User: The target is the helix-turn-helix domain of a Rhodococcus resolvase.

Target sequence: MALAALEPKDLLAVWSLDRLAHSLAHLLDTVDRIRDKGAGLWSISEDIDTADPDTGPPILEIFAALKDCQRAIRREDALIGLAAARRRGRVGGRPPALTDTAVAQARTMKAHGATVTEIAGVLGVARSTVHRCLA

Starting nanobody, numbered sequentially along the chain: QVQLVESGGGSVQAGGSLRLSCAASGYTYSVEFMAWFRQAPGKGDERVAVIDLSDGLTNYADSVKGRFTISQDNAKNTVYLQMNSLKPEDTALYYCASMGSIVRVGRTWNWGQGTQVTVSS

Modelled complex:
Amino acid sequence: MALAALEPKDLLAVWSLDRLAHSLAHLLDTVDRIRDKGAGLWSISEDIDTADPDTGPPILEIFAALKDCQRAIRREDALIGLAAARRRGRVGGRPPALTDTAVAQARTMKAHGATVTEIAGVLGVARSTVHRCLA
Amino acid sequence: QVQLVESGGGSVQAGGSLRLSCAASGYTYSVEFMAWFRQAPGKGDERVAVIDLSDGLTNYADSVKGRFTISQDNAKNTVYLQMNSLKPEDTALYYCASMGSIVRVGRTWNWGQGTQVTVSS
């Protein structure tokens, strides 16, 4: 793979996206590396060109959304593992941060008139955590 | 630098066949993909076929699938477009194009000059 040879404003051409990676996670990381070099990606068989002024931006938005989804899934898996360790009688170190889902729930509750105390109770976190989330 | 020379264009009746050729010369070791494009009067460019020279994988536009076949001759640095069951709407200027794995600033496909195909009803 010619990633090391990429320079700003180059376009890396591949037959298909599966030539870049063996998993979705690896693909998303590789796309980020290409973009970090200031380069674009052109996948020939799928006719995907991230540098095309008309079709490139929507494609990049989709990649960004998939990366956000992957990040949310990894955060959820970590929270599940910490909860399982807690049930075995071992308390994890620092308390878990609020998930994106919990932040959205907190904002929805506030919009409907819930107090910070009520929100903290529902989410199982300190009032100060809710206050920072909503600031 | 890669030079592309197309041949095989001409006039044919609907239902007929033509075979286009594209000979590549120069720094052809850098070429990884070759393609045929066409431009009909008053329309934009359409990629009708593409081949990965390394393993022979091919892809076709829906408008030509089943009628056109792209192929390569490894010994001659040549790709072909076999066009069967031609229709009047296939009338266009057909271009050969080549591309490497890394396309430098200001370049996309490396284009030939084109060869005219005219299909009369």

Advisor: All structures and outcomes here come from computation rather than measurement, so real binding may differ.

User: What does changing the binder's threonine 108 to valine do?

Advisor: It is predicted to weaken binding. Thr108, in CDR3, has no steady target contact, and the variant cannot be placed confidently, so contacts leave the loss unexplained. The starting design remains the baseline.

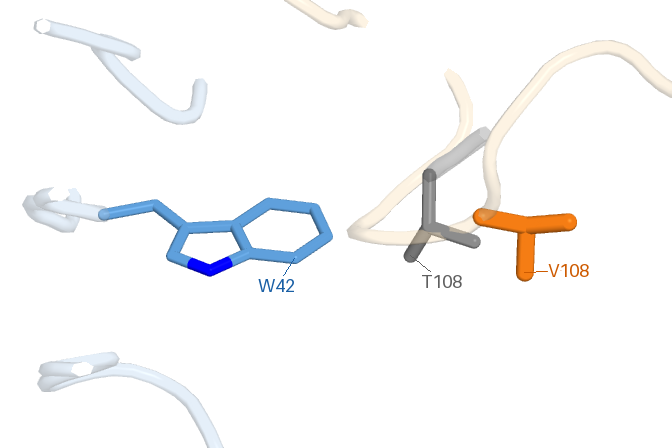
Threonine 108 to valine near target Trp42, with the old side chain gray, the new one orange and target residues blue. In every panel, a dashed line is a polar contact in that particular model; the text follows the consensus of the predictions, so the two can differ.

User: And valine 105 to isoleucine?

Advisor: Predicted affinity increases. In CDR3, Val105 packs only against target Lys9. Ile105 reaches Lys9, Asp10, Leu11 and Ala51, and adds a backbone hydrogen bond with Lys9. Nearby, binder Val103 gains packing against target Leu11. The extra carbon probably fills space and settles the loop against the target's strand. This variant becomes the baseline.

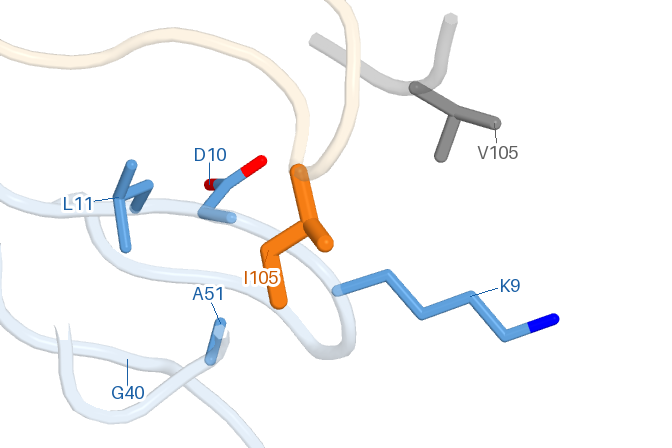
Valine 105 to isoleucine with target Lys9, Asp10, Leu11 and Ala51, the old binder overlaid on the new pose.

User: What about leucine 57 to isoleucine with isoleucine 102 to valine?

Advisor: The pair gives a large predicted loss. In the baseline, Leu57 in CDR2 rests against target Trp15, while Ile102 in CDR3 meets target Ala2, Ala5, Leu6 and Asp10. The variant has no reliable pose. Altered branching or a shorter side chain could spoil the fit, but their effects cannot be separated.

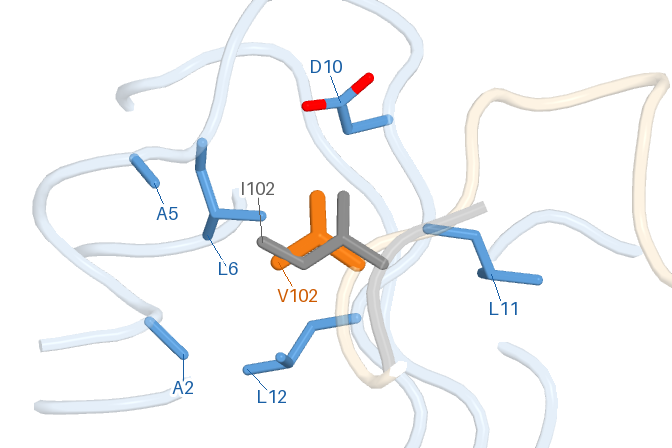
Isoleucine 102 to valine beside target Ala2, Ala5, Leu6 and Asp10.

User: How does glycine 106 to valine fare?

Advisor: The modelled interaction gets much weaker. Gly106 in CDR3 makes no consistent target contact, and the variant's placement is uncertain. Glycine allows backbone angles that valine disfavors, so the loop may need that freedom.

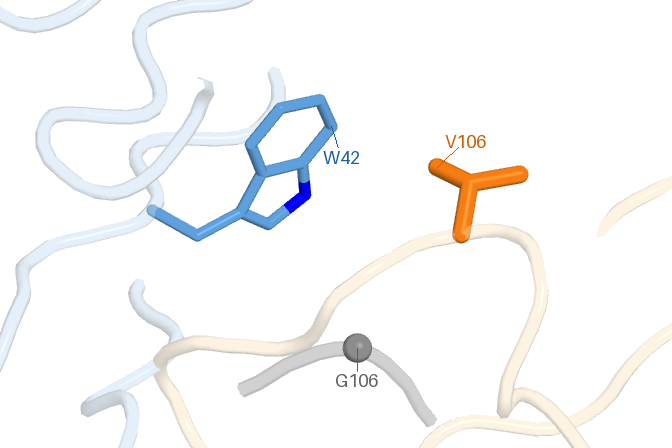
Glycine 106 to valine near target Trp42, the variant overlaid on the earlier pose.

User: Suppose we change threonine 58 to tryptophan and valine 103 to tryptophan?

Advisor: That is predicted to be very damaging. Thr58 in CDR2 only grazes target Trp15, whereas Val103 in CDR3 packs against target Leu11 and hydrogen-bonds to it through the backbone. No trustworthy pose emerges for the variant. Either bulky ring might crowd the interface.

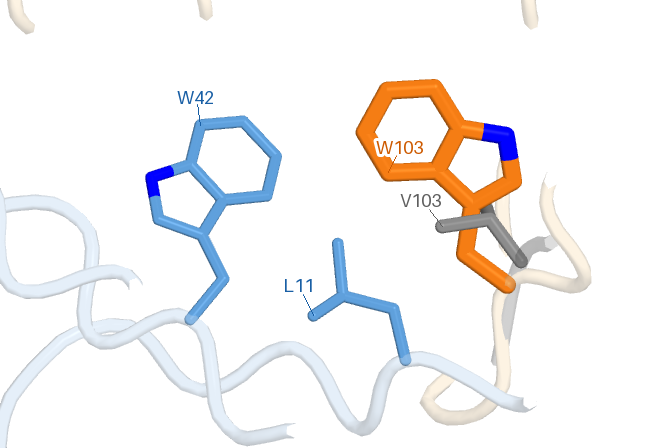
Valine 103 to tryptophan beside target Leu11 and Trp42.

User: What happens with arginine 104 to tyrosine?

Advisor: Predicted affinity decreases sharply. Arg104 in CDR3 forms a salt bridge with target Asp10, packs against Lys9 and hydrogen-bonds to the backbone of Pro8. Tyr104 merely brushes target Asp10 and Leu11. A neutral, rigid ring presumably cannot substitute for a flexible, positive side chain beside this acidic residue.

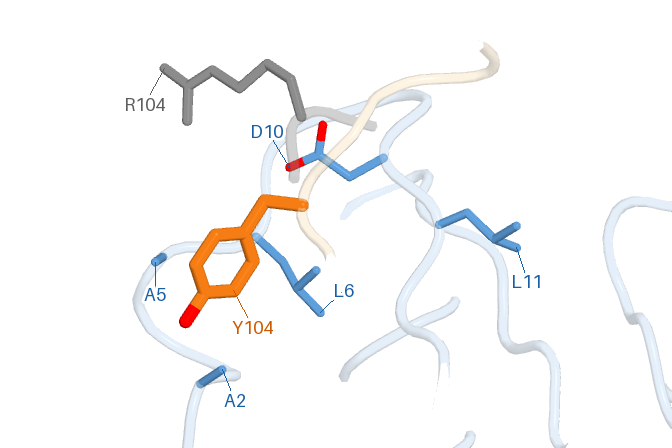
Arginine 104 to tyrosine near target Asp10 and Leu11, the old binder overlaid on the new pose.

User: And phenylalanine 33 to leucine with isoleucine 102 to phenylalanine?

Advisor: Together they are predicted to weaken binding greatly. Phe33 in CDR1 lies against target Ala13, Val14, Trp15 and Ile44, and Ile102 covers the patch around target Leu6. The variant's pose is unresolved. Both positions stay hydrophobic, which suggests shape matters, though either replacement could be responsible.

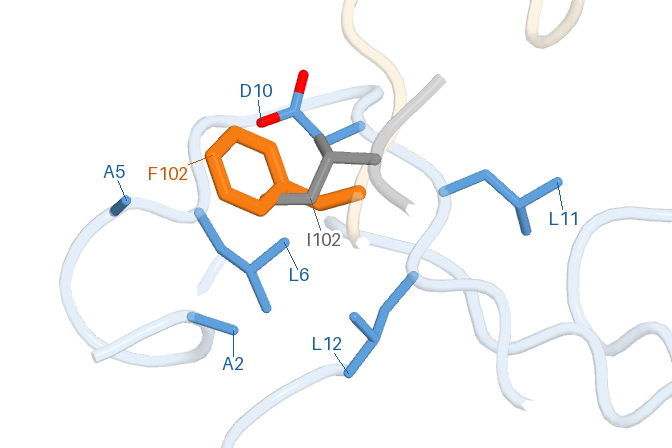
Isoleucine 102 to phenylalanine beside target Ala2, Ala5, Leu6 and Asp10.

User: What about aspartate 52 to serine with aspartate 55 to glutamate?

Advisor: This brings a predicted gain. Both CDR2 aspartates form salt bridges with target Arg19, and Asp52 also packs against target Trp15. Ser52 keeps that packing and gives up its bridge, while the longer Glu55 still pairs with Arg19. One well-placed charge may suit this site better than two crowded ones, although neither replacement can be credited alone. Both join Ile105 in the baseline.

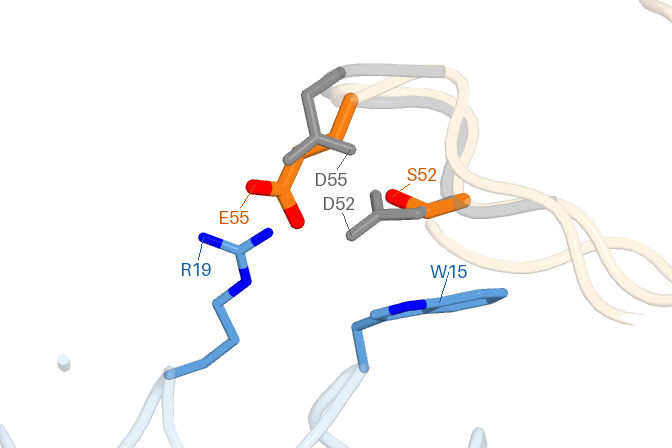
Aspartate 52 to serine and aspartate 55 to glutamate with target Trp15 and Arg19.

User: How does glycine 106 to valine do on this baseline?

Advisor: It is predicted to be highly damaging. Neither residue holds a steady target contact, but neighboring Ile105 loses its hydrogen bond and packing with target Lys9, and Val103 loses its packing against target Leu11. Binder Arg104 gains contacts, apparently without compensating. This fits the idea that glycine shapes the loop.

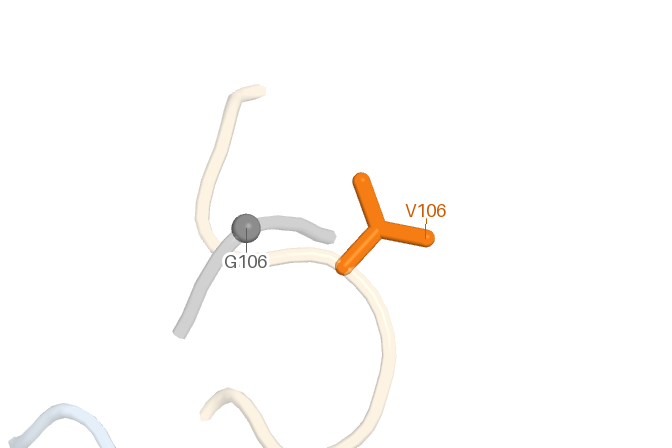
Glycine 106 to valine, with no target residue close enough to draw.

User: What does tryptophan 109 to lysine do?

Advisor: The modelled interaction becomes far weaker. Trp109 in CDR3 packs against target Trp42, while Lys109 finds no lasting partner. The binder's framework Arg47 now touches Trp42 but loses its hydrogen bond to the backbone of target Ile44, and binder Met99 loses Ile44 too. A charged chain is probably a poor substitute for a broad ring on this hydrophobic surface.

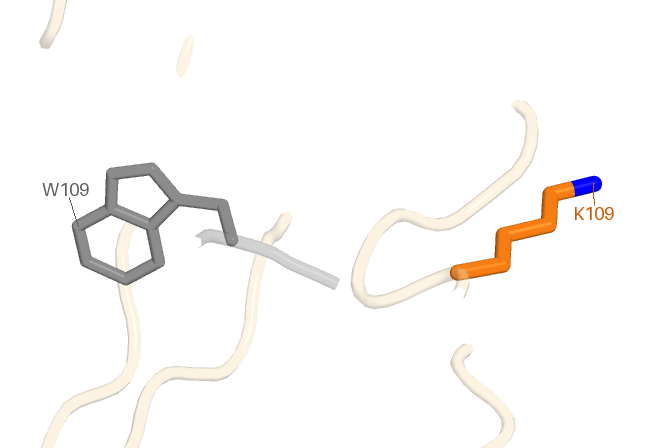
Tryptophan 109 to lysine, the old binder overlaid on the new pose, with no target residue close enough to draw.

User: And serine 52 to phenylalanine?

Advisor: There is a large predicted loss. Both side chains pack against target Trp15, so the ring adds no new partner. Elsewhere some contacts form, while binder Val103 and Thr108 lose their packing against target Leu11 and Trp42, respectively. The added bulk may shift the binder, but the contacts give no clear cause.

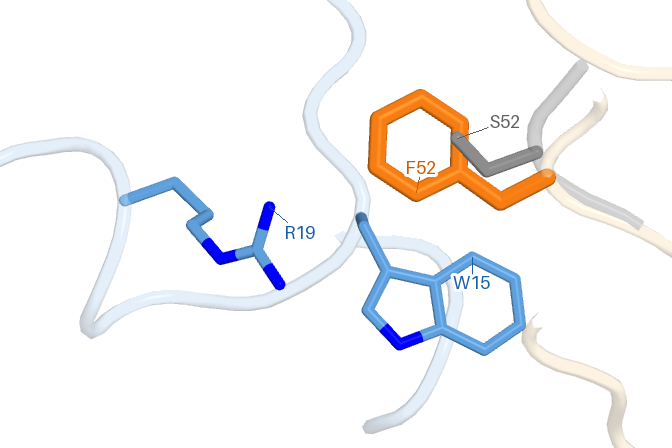
Serine 52 to phenylalanine beside target Trp15 and Arg19.

User: What about arginine 104 to asparagine with glycine 106 to valine?

Advisor: Predicted affinity decreases steeply. In this baseline, Arg104 only lightly touches target Lys9 and Asp10, and Asn104 has no steady contact. Val106 gains a backbone hydrogen bond with target Leu11, perhaps reflecting a rearranged loop. Since Val106 alone causes a large predicted loss, asparagine's share is unknown.

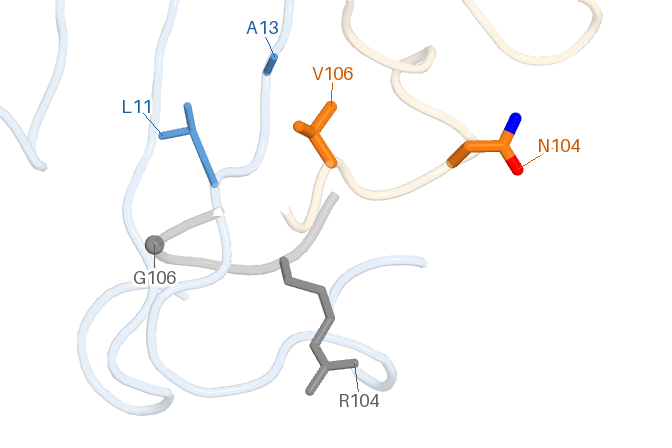
Arginine 104 to asparagine and glycine 106 to valine near target Leu11 and Ala13, the old binder overlaid on the new pose.

User: How does valine 103 to glycine fare?

Advisor: It is predicted to weaken binding. Gly103 keeps the backbone hydrogen bond with target Leu11 but has no side chain to pack against it. Binder Met99 and Thr108 also lose contact with target Ile44 and Trp42, respectively. Valine probably contributes both hydrophobic cover and a preference for strand geometry.

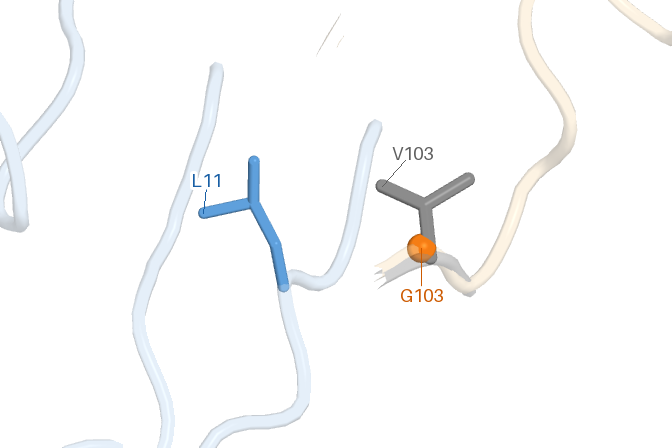
Valine 103 to glycine beside target Leu11.

User: And glycine 106 to valine with tryptophan 109 to lysine?

Advisor: The combination is predicted to be severely damaging, as each is alone. Neither new residue engages the target steadily. The ring contact with target Trp42 disappears, along with the hydrogen bonds from binder Arg47 to target Ile44 and binder Ile105 to target Lys9. A new salt bridge between Arg47 and target Asp49 does not appear to compensate.

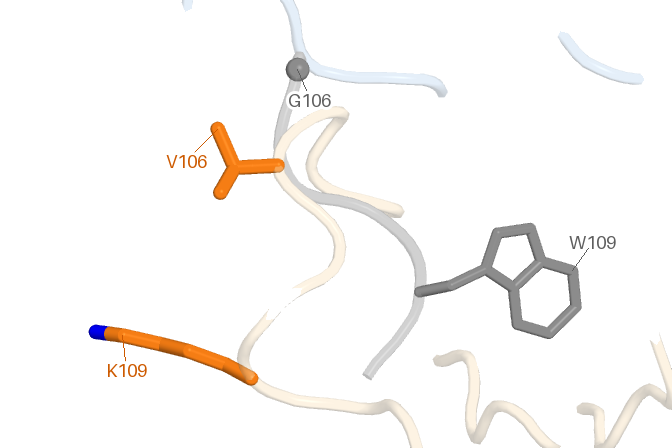
Glycine 106 to valine and tryptophan 109 to lysine, the old binder overlaid on the new pose, with no target residue close enough to draw.

User: What about phenylalanine 33 to tyrosine with tryptophan 109 to lysine?

Advisor: The modelled interaction gets considerably weaker. Tyr33 retains packing against target Ala13, Trp15 and Ile44, loses Val14 and adds a hydrogen bond to the Trp15 backbone. Lys109 again fails to reach target Trp42. That replacement could account for the loss, leaving tyrosine's own effect unsettled.

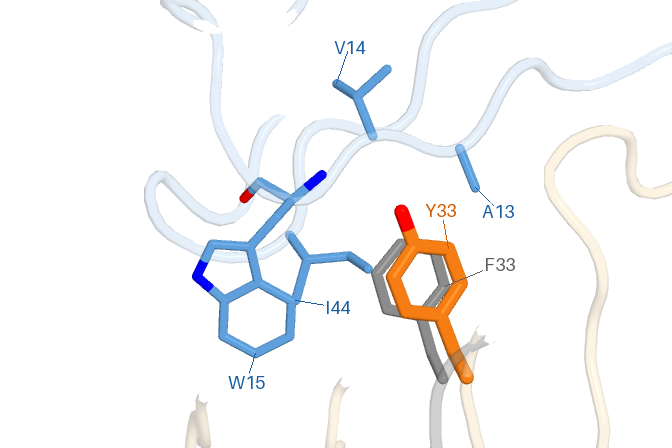
Phenylalanine 33 to tyrosine with target Ala13, Val14, Trp15 and Ile44.

User: Suppose we change threonine 58 to leucine and valine 103 to isoleucine?

Advisor: A large predicted loss follows. Leu58, like threonine, scarcely meets target Trp15. Ile103 keeps both interactions with target Leu11 and also reaches target Trp42, which binder Thr108 no longer touches. These modest changes do not explain the drop or show which replacement causes it.

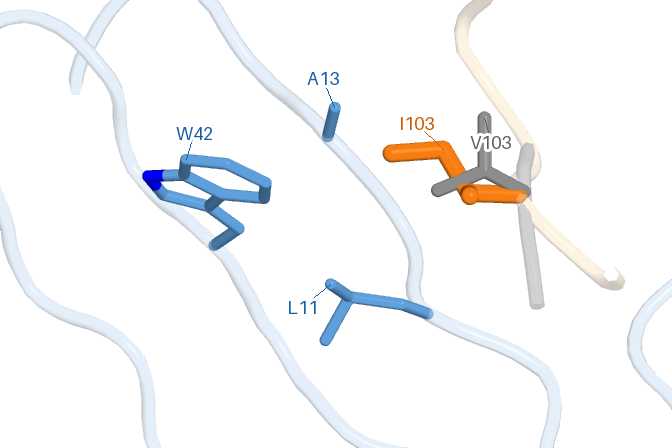
Valine 103 to isoleucine with target Leu11, Ala13 and Trp42.

User: What does serine 101 to leucine do?

Advisor: It is predicted to weaken binding substantially. Both residues form the same backbone hydrogen bond from CDR3 to target Ala13, and binder Ile102 even regains contact with target Ala5. The contacts offer no explanation, though leucine may be too bulky where the backbones meet.

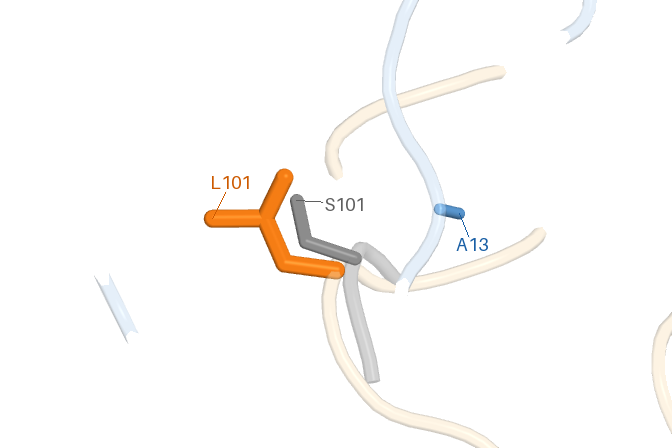
Serine 101 to leucine beside target Ala13.

User: Which design comes out best overall?

Advisor: It is the baseline carrying aspartate 52 to serine, aspartate 55 to glutamate and valine 105 to isoleucine. It shows a large predicted gain over the start, with moderate confidence in its modelled interface.

Final sequence: QVQLVESGGGSVQAGGSLRLSCAASGYTYSVEFMAWFRQAPGKGDERVAVISLSEGLTNYADSVKGRFTISQDNAKNTVYLQMNSLKPEDTALYYCASMGSIVRIGRTWNWGQGTQVTVSS

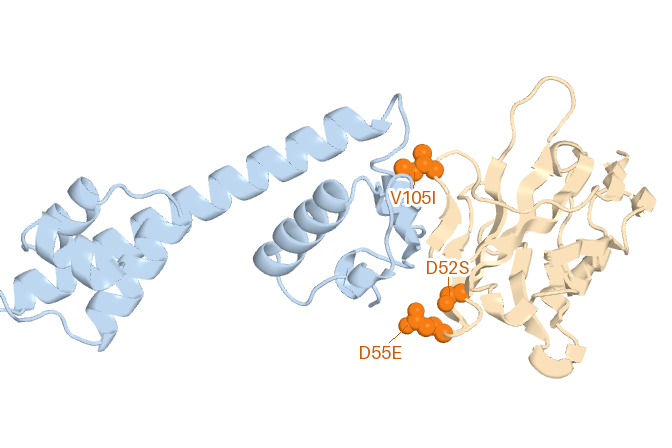
The final complex, with the target pale blue, the binder pale orange and the changed side chains as orange spheres.

User: What does this target want from a binder?

Advisor: The predictions favor a CDR3 whose backbone pairs with target Ala13, Leu11 and Lys9 through binder positions 101, 103 and 105. That stretch does best with small Ser101, branched hydrophobic Ile102, Val103 and Ile105, long and positive Arg104, and flexible Gly106.

Target Trp42 and Ile44 are covered by binder Trp109, Thr108 and Met99, with Arg47 bonding to the Ile44 backbone. Around target Trp15, the favored design uses aromatic Phe33, supported by Val50, Leu57 and Asn59, and pairs small Ser52 with acidic Glu55, which meets target Arg19.

The predictions argue against leucine at 101, phenylalanine at 52, glycine at 103, tyrosine at 104, valine at 106 or 108, and lysine at 109. Replacements at 33, 57, 58 and 102 appear only in pairs, so their individual tolerance remains uncertain.